# A nanobody against a Pirellulaceae protein disulfide-isomerase

Target, protein disulfide-isomerase (possibly a single domain): MTWHRTLRAGWQEARRRNVPMVIYISTDHCVYCDAMKRDTWCDETVEQRVSQDFVAILLTPQENQATLGRIDVSAYPTTLIGVPEGKIVGHRTGYQPAAAVHQFLSEALKR

Starting nanobody, numbered sequentially along the chain: QVQLVESGGGLVQPGRSLRLSCAASGYIFSTLNMAWYRQAPGKQRELVASIFDFDLIYYADSVKGRFTISRDNGKNTVYLQMNSLKPEDTAVYYCNVGIKDYWGQGTQVTVSS

Computed backbone of the complex, before any changes:
Amino acid sequence: MTWHRTLRAGWQEARRRNVPMVIYISTDHCVYCDAMKRDTWCDETVEQRVSQDFVAILLTPQENQATLGRIDVSAYPTTLIGVPEGKIVGHRTGYQPAAAVHQFLSEALKR
Amino acid sequence: QVQLVESGGGLVQPGRSLRLSCAASGYIFSTLNMAWYRQAPGKQRELVASIFDFDLIYYADSVKGRFTISRDNGKNTVYLQMNSLKPEDTAVYYCNVGIKDYWGQGTQVTVSS
């Protein structure tokens, strides 16, 4: 699974493929971010679903300060769902295990 | 809670121009993307144009070349310059900033001879 490191690169790919985006917002020295990386983003079914049906984007305040200045990230990690047109259609703050991410992906797109 | 106030609509003749403004105030989760939608009577709301903070822009095919979206990041304001207006552009125009479900009252644009 390929993680785009900027919103611009990921959104351009999402438009090209006409698929939604999964935007994962993480930071250094974050126990829950590390846990979600190991447990959720390495889960085989999550990885397959996201690779096939989404564009994955990883943003951090260390690399993406300007972009994250436009979002009220109250805690890490935070996960957003965006559509190819650019609108954010869902967000979740905090750790999500694999089953919760699957549900989140499904629910955000129905809205 | 975000509050969205659209303005600048009106009744104009075909071929004329209007400039819409939308000011967003209150709590705003994200200003990454700002967008204009429109809804004609009896039709579904449709995306007209959207702009990311980093100037990546989308236009619906029906307005491409005639409409220009822009934003003022310091004021959380999004604009829509509408040139060469056609009767088919008649609709209530809505802006959106942040999350999918927040809408203002909209501003009516009527293009009629």

All structures and outcomes here were computed rather than measured, with each effect judged at the predicted binding interface.

## CDR2 and CDR1 around target W11 and I88

The first candidate, F52→L in the binder's CDR2, gave a predicted gain. The phenylalanine had rested against target L7, W11 and G86. Leucine kept the first two and exchanged G86 for I88, while binder S30 picked up target I71. A smaller, branched side chain probably fitted this hydrophobic patch more comfortably. The candidate became the baseline.

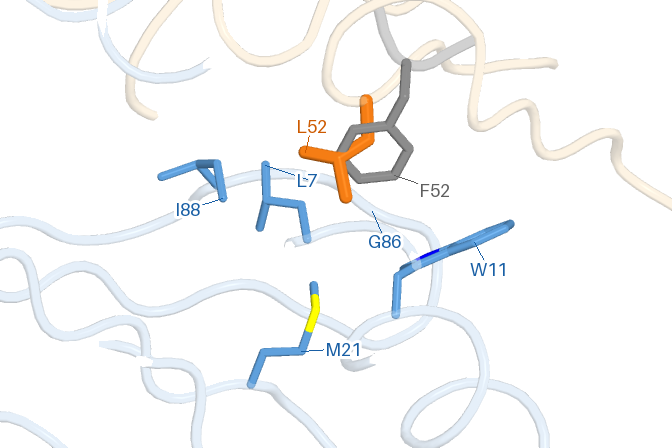
F52→L beside target L7, W11, G86 and I88, with the old side chain in gray, the new one in orange and target residues in blue. Only one of the repeated predictions is pictured each time, with dashes for its possible hydrogen bonds; the text counts only contacts that most of the models share.

F29→K + N33→D + I57→A was predicted to be beneficial. In CDR1, K29 gave up the ring's packing on target I71, D72 and H91 but retained the backbone hydrogen bond with D72. D33 preserved the asparagine's packing on target K87 and I88 and its bond to the I88 backbone, and added a salt bridge to K87. Position 57 only grazed target W11 either way. The new charge pair was a plausible source of the gain, though no swap was tested alone. All three were carried forward.

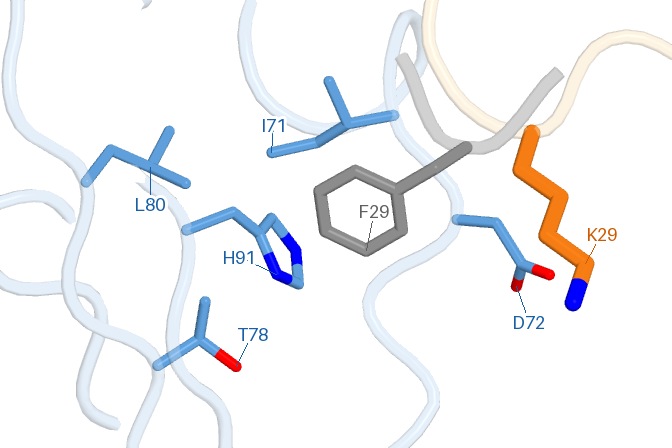
F29→K near target I71, D72, L80 and H91.

With D33→L + D55→N + Y58→W, predicted affinity decreased sharply. L33 lay against target W11 and G86, abandoning the K87 salt bridge and the bond to I88. N55 could not replace the aspartate's salt bridge with target R8, and W58 kept target E85 but lost R15. Removing two acids from partners with positive charges probably contributed, and the baseline stayed as it was.

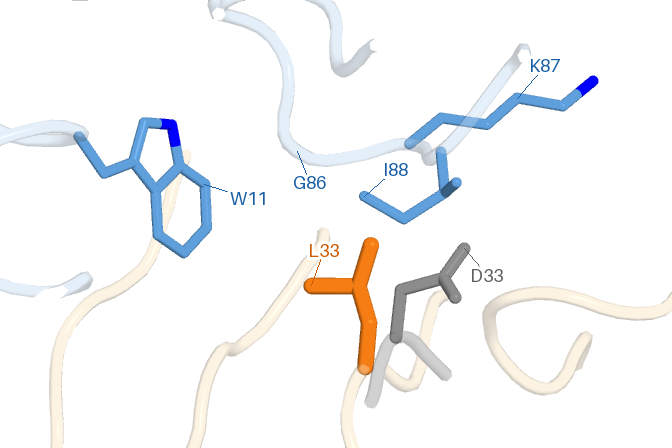
D33→L among target W11, G86, K87 and I88.

L52→N alone produced a large predicted loss and was set aside. In the baseline, L52 nestled among target L7, W11, G86 and I88; with asparagine, the nanobody could not be placed with confidence. The two side chains are similar in size, which suggested that the problem was putting a polar amide on a greasy surface.

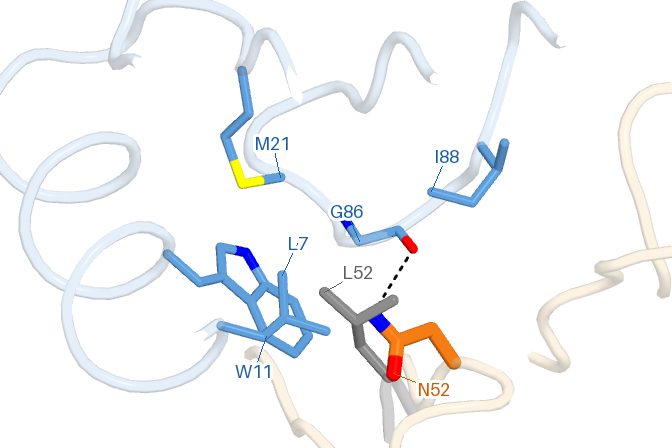
L52→N next to target L7, W11, G86 and I88.

## The CDR1 backbone beside target D72

Next came S30→G + T31→P, for which predicted affinity increased. S30 had only brushed target I71, whereas G30 hydrogen-bonded through its backbone to D72. P31 surrendered the threonine's bond to the target R70 backbone and made little contact itself. Around them, binder I28 gained a backbone bond to D72 and K29 settled against R70 and I71, although Y27 lost its bond to D72 and L52 lost L7 and G86. Glycine's freedom beside proline's rigidity may have shaped the loop to present its main chain to D72. The pair entered the baseline.

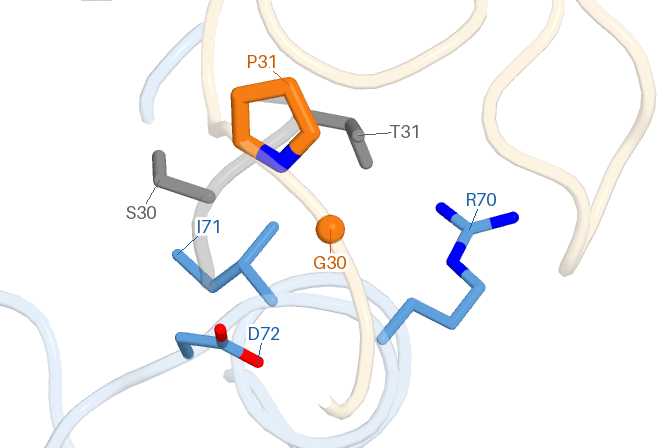
S30→G + T31→P alongside target R70, I71 and D72.

I28→L + G30→V was predicted to be strongly deleterious. L28 had no steady contact, and V30 merely skimmed target R70 and I71. Positions 28, 29 and 30 all lost backbone hydrogen bonds to target D72. Valine may have been unable to adopt glycine's conformation, although the swap at 28 could have contributed. Neither was kept.

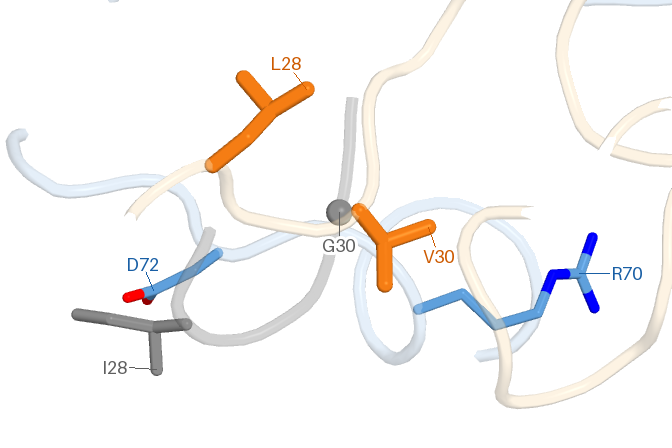
I28→L + G30→V near target R70 and D72.

## Position 58, CDR3 and the target's E85–K87 loop

A predicted loss followed P31→A + Y58→T. T58 maintained the tyrosine's contacts with target R15 and E85 and even added a bond to the E85 backbone. A31, like proline, hardly met the target, but binder I28 lost its bond to D72 and K29 came away from R70 and I71. That hinted at a role for proline in holding CDR1 in shape, without separating the two swaps. The baseline stood.

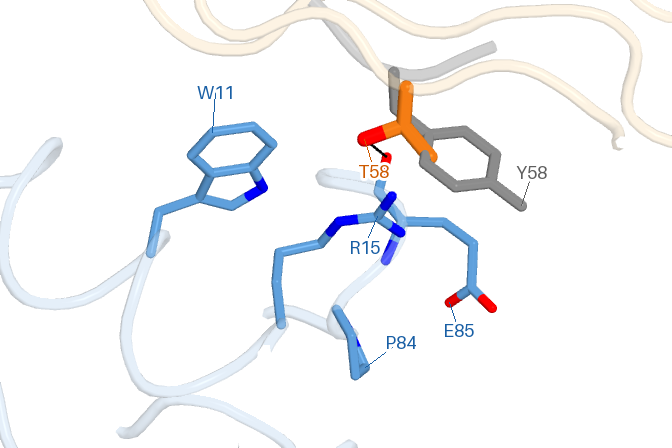
Y58→T with target W11, R15, P84 and E85.

For L52→N + Y58→E + G98→D, the predicted loss was large, and the baseline was retained. No reliable binding pose emerged to compare with L52's packing on target W11 and I88, Y58's on R15 and E85, or G98's backbone bond to K87. L52→N had already had this effect alone, so little could be learned about the two acids.

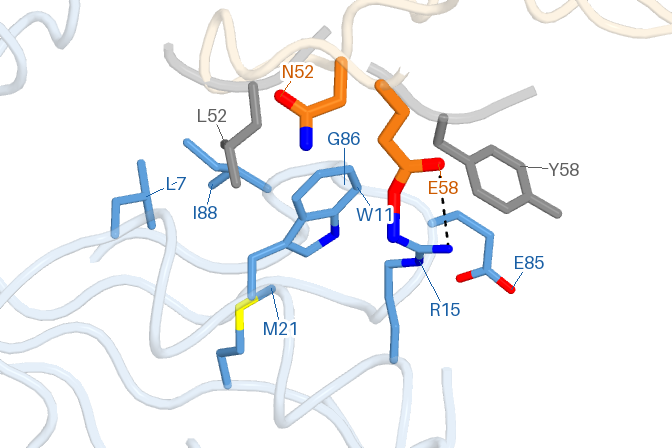
L52→N + Y58→E with target L7, W11, R15, E85 and I88.

G98→P, in CDR3, was predicted to be highly deleterious and was dropped. The glycine's backbone had hydrogen-bonded to target K87, and the proline variant had no trustworthy pose. Proline restricts the main chain and lacks an amide hydrogen, so it may have been incompatible with the local backbone arrangement.

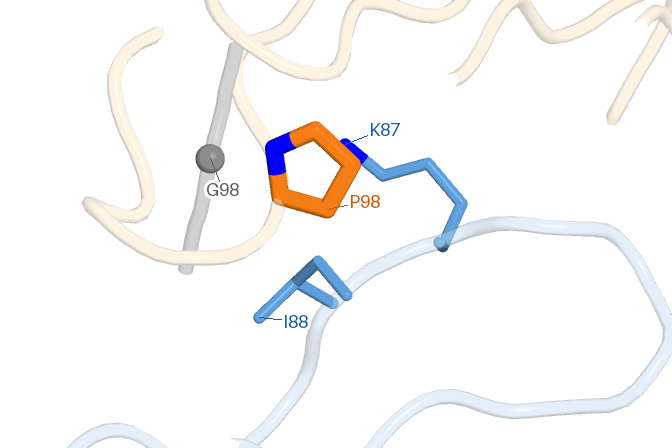
G98→P laid onto the baseline's pose, beside target K87 and I88.

Predicted affinity fell steeply with P31→F + S50→P + Y58→T. Despite its bulk, F31 only grazed target I71, and binder I28 and K29 lost the same contacts as with alanine at 31. P50 touched target E85 but lacked the serine's bond to that residue's backbone and its contact with K87. T58 again bonded to the E85 backbone and also reached W11. The earlier candidate containing T58 had fared less badly, pointing to P50, F31 or both for the extra cost. None of the swaps was adopted.

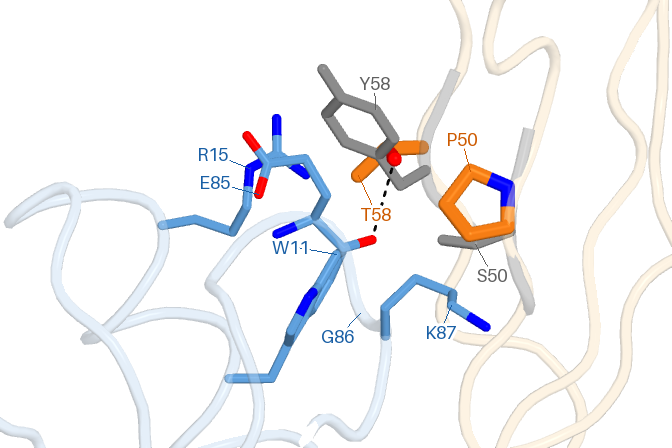
S50→P + Y58→T near target W11, R15, E85 and K87.

## CDR1 and CDR2 along the target's helices and loops

P31→L on its own gave a predicted loss. Binder L31 and L32 both formed backbone hydrogen bonds with target R70, and K29 packed against D72. Yet I28 again lost its bond to D72, and K29 its packing on R70 and I71. Every replacement of this proline had disturbed those same contacts, supporting the idea that it organized the loop. P31 stayed.

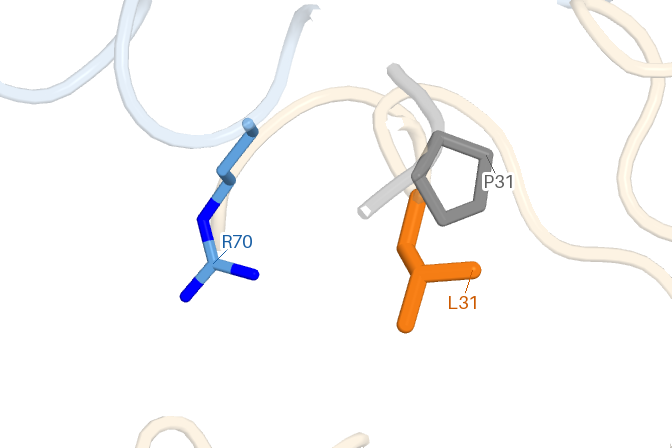
P31→L beside target R70.

I28→N + D53→H + Y58→N brought a large predicted loss and was discarded. In the baseline, I28's backbone bonded to target D72, D53 lay against L7 and hydrogen-bonded to T67, and Y58 covered R15 and E85. With three sites altered and no dependable pose, the loss could not be traced to any one of them.

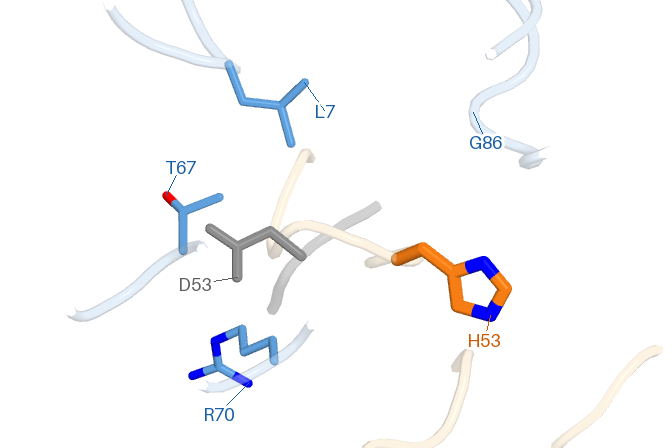
D53→H among target L7, T67, R70 and G86.

The single swap Y58→L decreased predicted affinity markedly. Leucine still touched target R15 and E85 and added W11, so its own contacts did not explain the result. The losses appeared at target K87, which parted from binder A35 and S50 and no longer formed the salt bridge with D33. Tyrosine may have helped seat the nanobody so that these residues met the lysine, and it was retained.

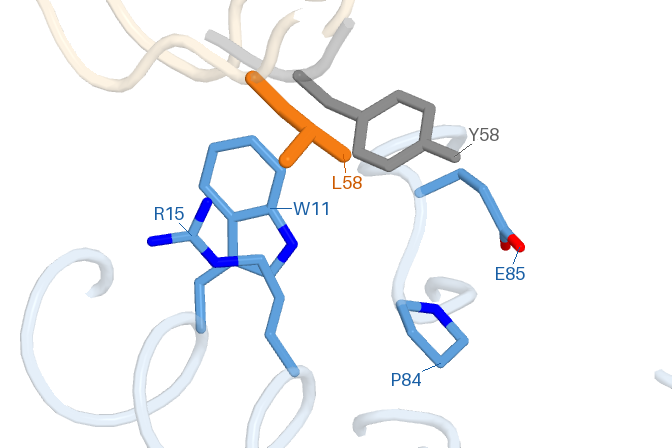
Y58→L with target W11, R15, P84 and E85.

G30→L was predicted to be strongly deleterious. Like valine, leucine made only glancing contact with target R70 and I71, and backbone bonds to D72 disappeared from positions 28 through 30. This time position 28 was unchanged, so replacing the glycine was enough. The loop apparently had no room for a bulky side chain in that conformation, and G30 remained.

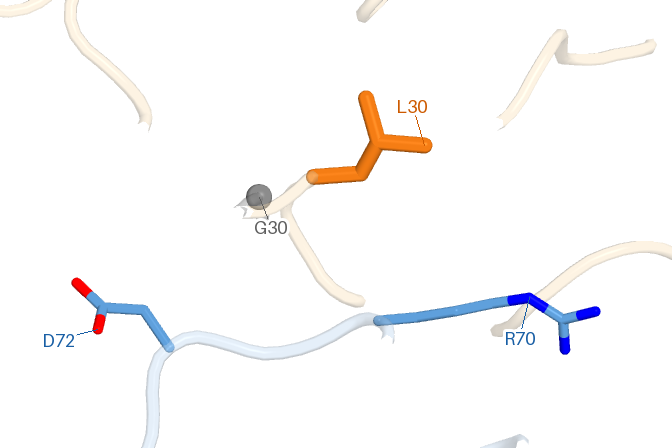
G30→L near target R70 and D72.

D53→E + G98→N led to a large predicted loss, leaving the baseline unchanged. The complex could not be modelled with confidence. Glutamate kept the charge but might have been too long for the aspartate's bond to target T67, while asparagine might have disturbed the backbone that met target K87. Either swap could have been responsible.

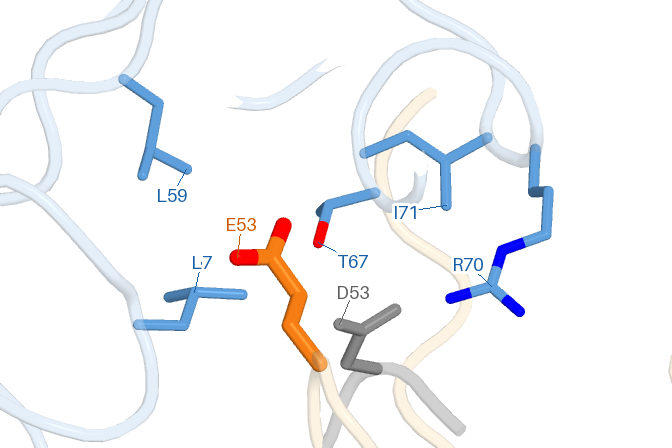
D53→E laid onto the baseline's pose, near target L7, T67, R70 and I71.

F54→L was predicted to be neutral. Leucine leaned on target R70 as phenylalanine had, and contact with target L7 passed from binder D53 to L52. An aromatic ring seemed unnecessary here, but without a gain the baseline kept F54.

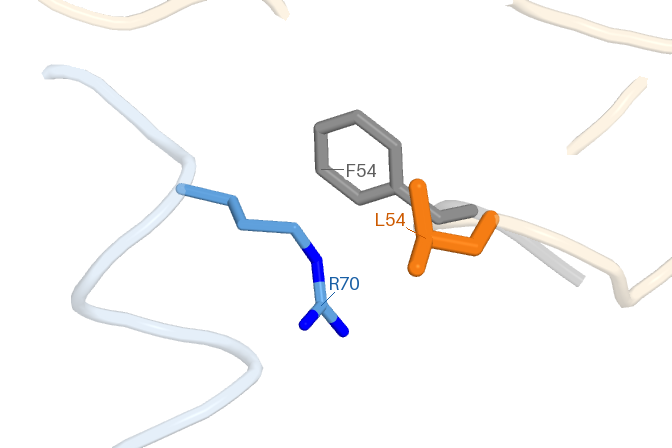
F54→L against target R70.

Y27→N gave a predicted loss and was not kept. The tyrosine had only brushed target D72, and asparagine made no lasting contact. Even so, binder I28, K29 and G30 each lost a backbone hydrogen bond to D72. The ring probably supported the CDR1 conformation from just outside the interface.

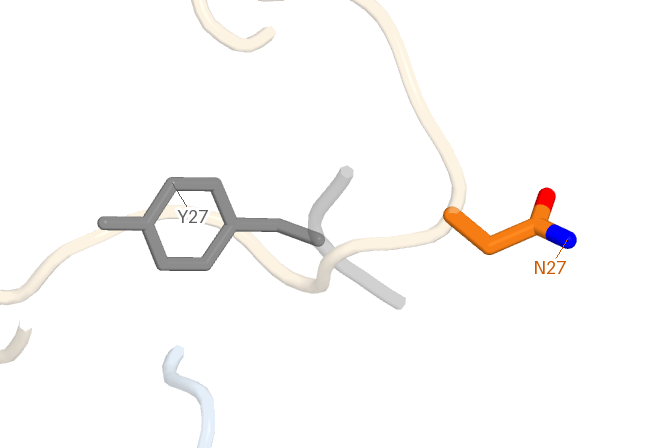
Y27→N with the old binder laid onto the new pose and no target residue close enough to be drawn.

## What this target wants from a binder

The best design combined F29→K + S30→G + T31→P + N33→D + F52→L + I57→A. It showed a large predicted gain over the start and a confidently modelled interface.

Final nanobody: QVQLVESGGGLVQPGRSLRLSCAASGYIKGPLDMAWYRQAPGKQRELVASILDFDLAYYADSVKGRFTISRDNGKNTVYLQMNSLKPEDTAVYYCNVGIKDYWGQGTQVTVSS

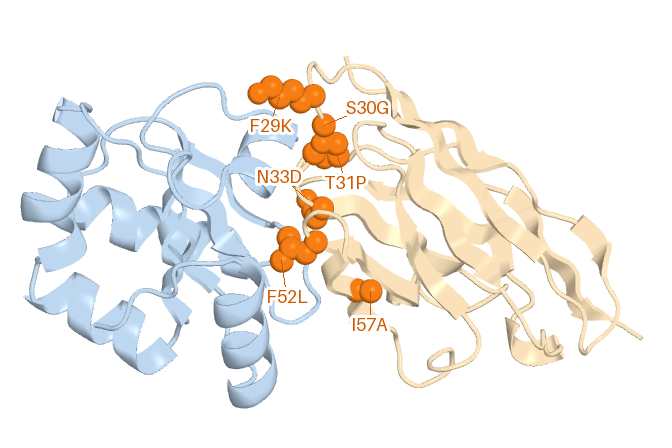
The whole final complex, with the target in pale blue, the binder in pale orange and the side chains that differ from the start as orange spheres.

The predictions favored a hydrophobic center on target L7, W11 and I88, covered by binder L32, L52 and L56. At position 52, leucine did better than phenylalanine, and the polar asparagine was not tolerated. Binder I99 extended the packing along target I88 to H91.

At target D72, they favored main-chain hydrogen bonds from binder positions 28 to 30. These went with glycine at 30, proline at 31 and tyrosine at 27, the last two apparently acting through loop shape rather than direct contact.

Around target K87, the favored arrangement had an aspartate at binder 33, hydrogen bonds from N96 and the G98 backbone, and S50 bonded to the nearby E85 backbone. Tyrosine at 58 spanned target R15 and E85. Binder D55 paired with target R8 and D53 bonded to T67, although positions 33, 50, 53 and 55 were only ever changed in combinations. Position 54 accepted either phenylalanine or leucine.

The clearest things to avoid, by these predictions, were a polar amide at 52, bulk at 30, proline at 98, leucine at 31 or 58, and asparagine at 27. New local contacts were a poor guide when they came at the expense of the bonds to target D72 or K87.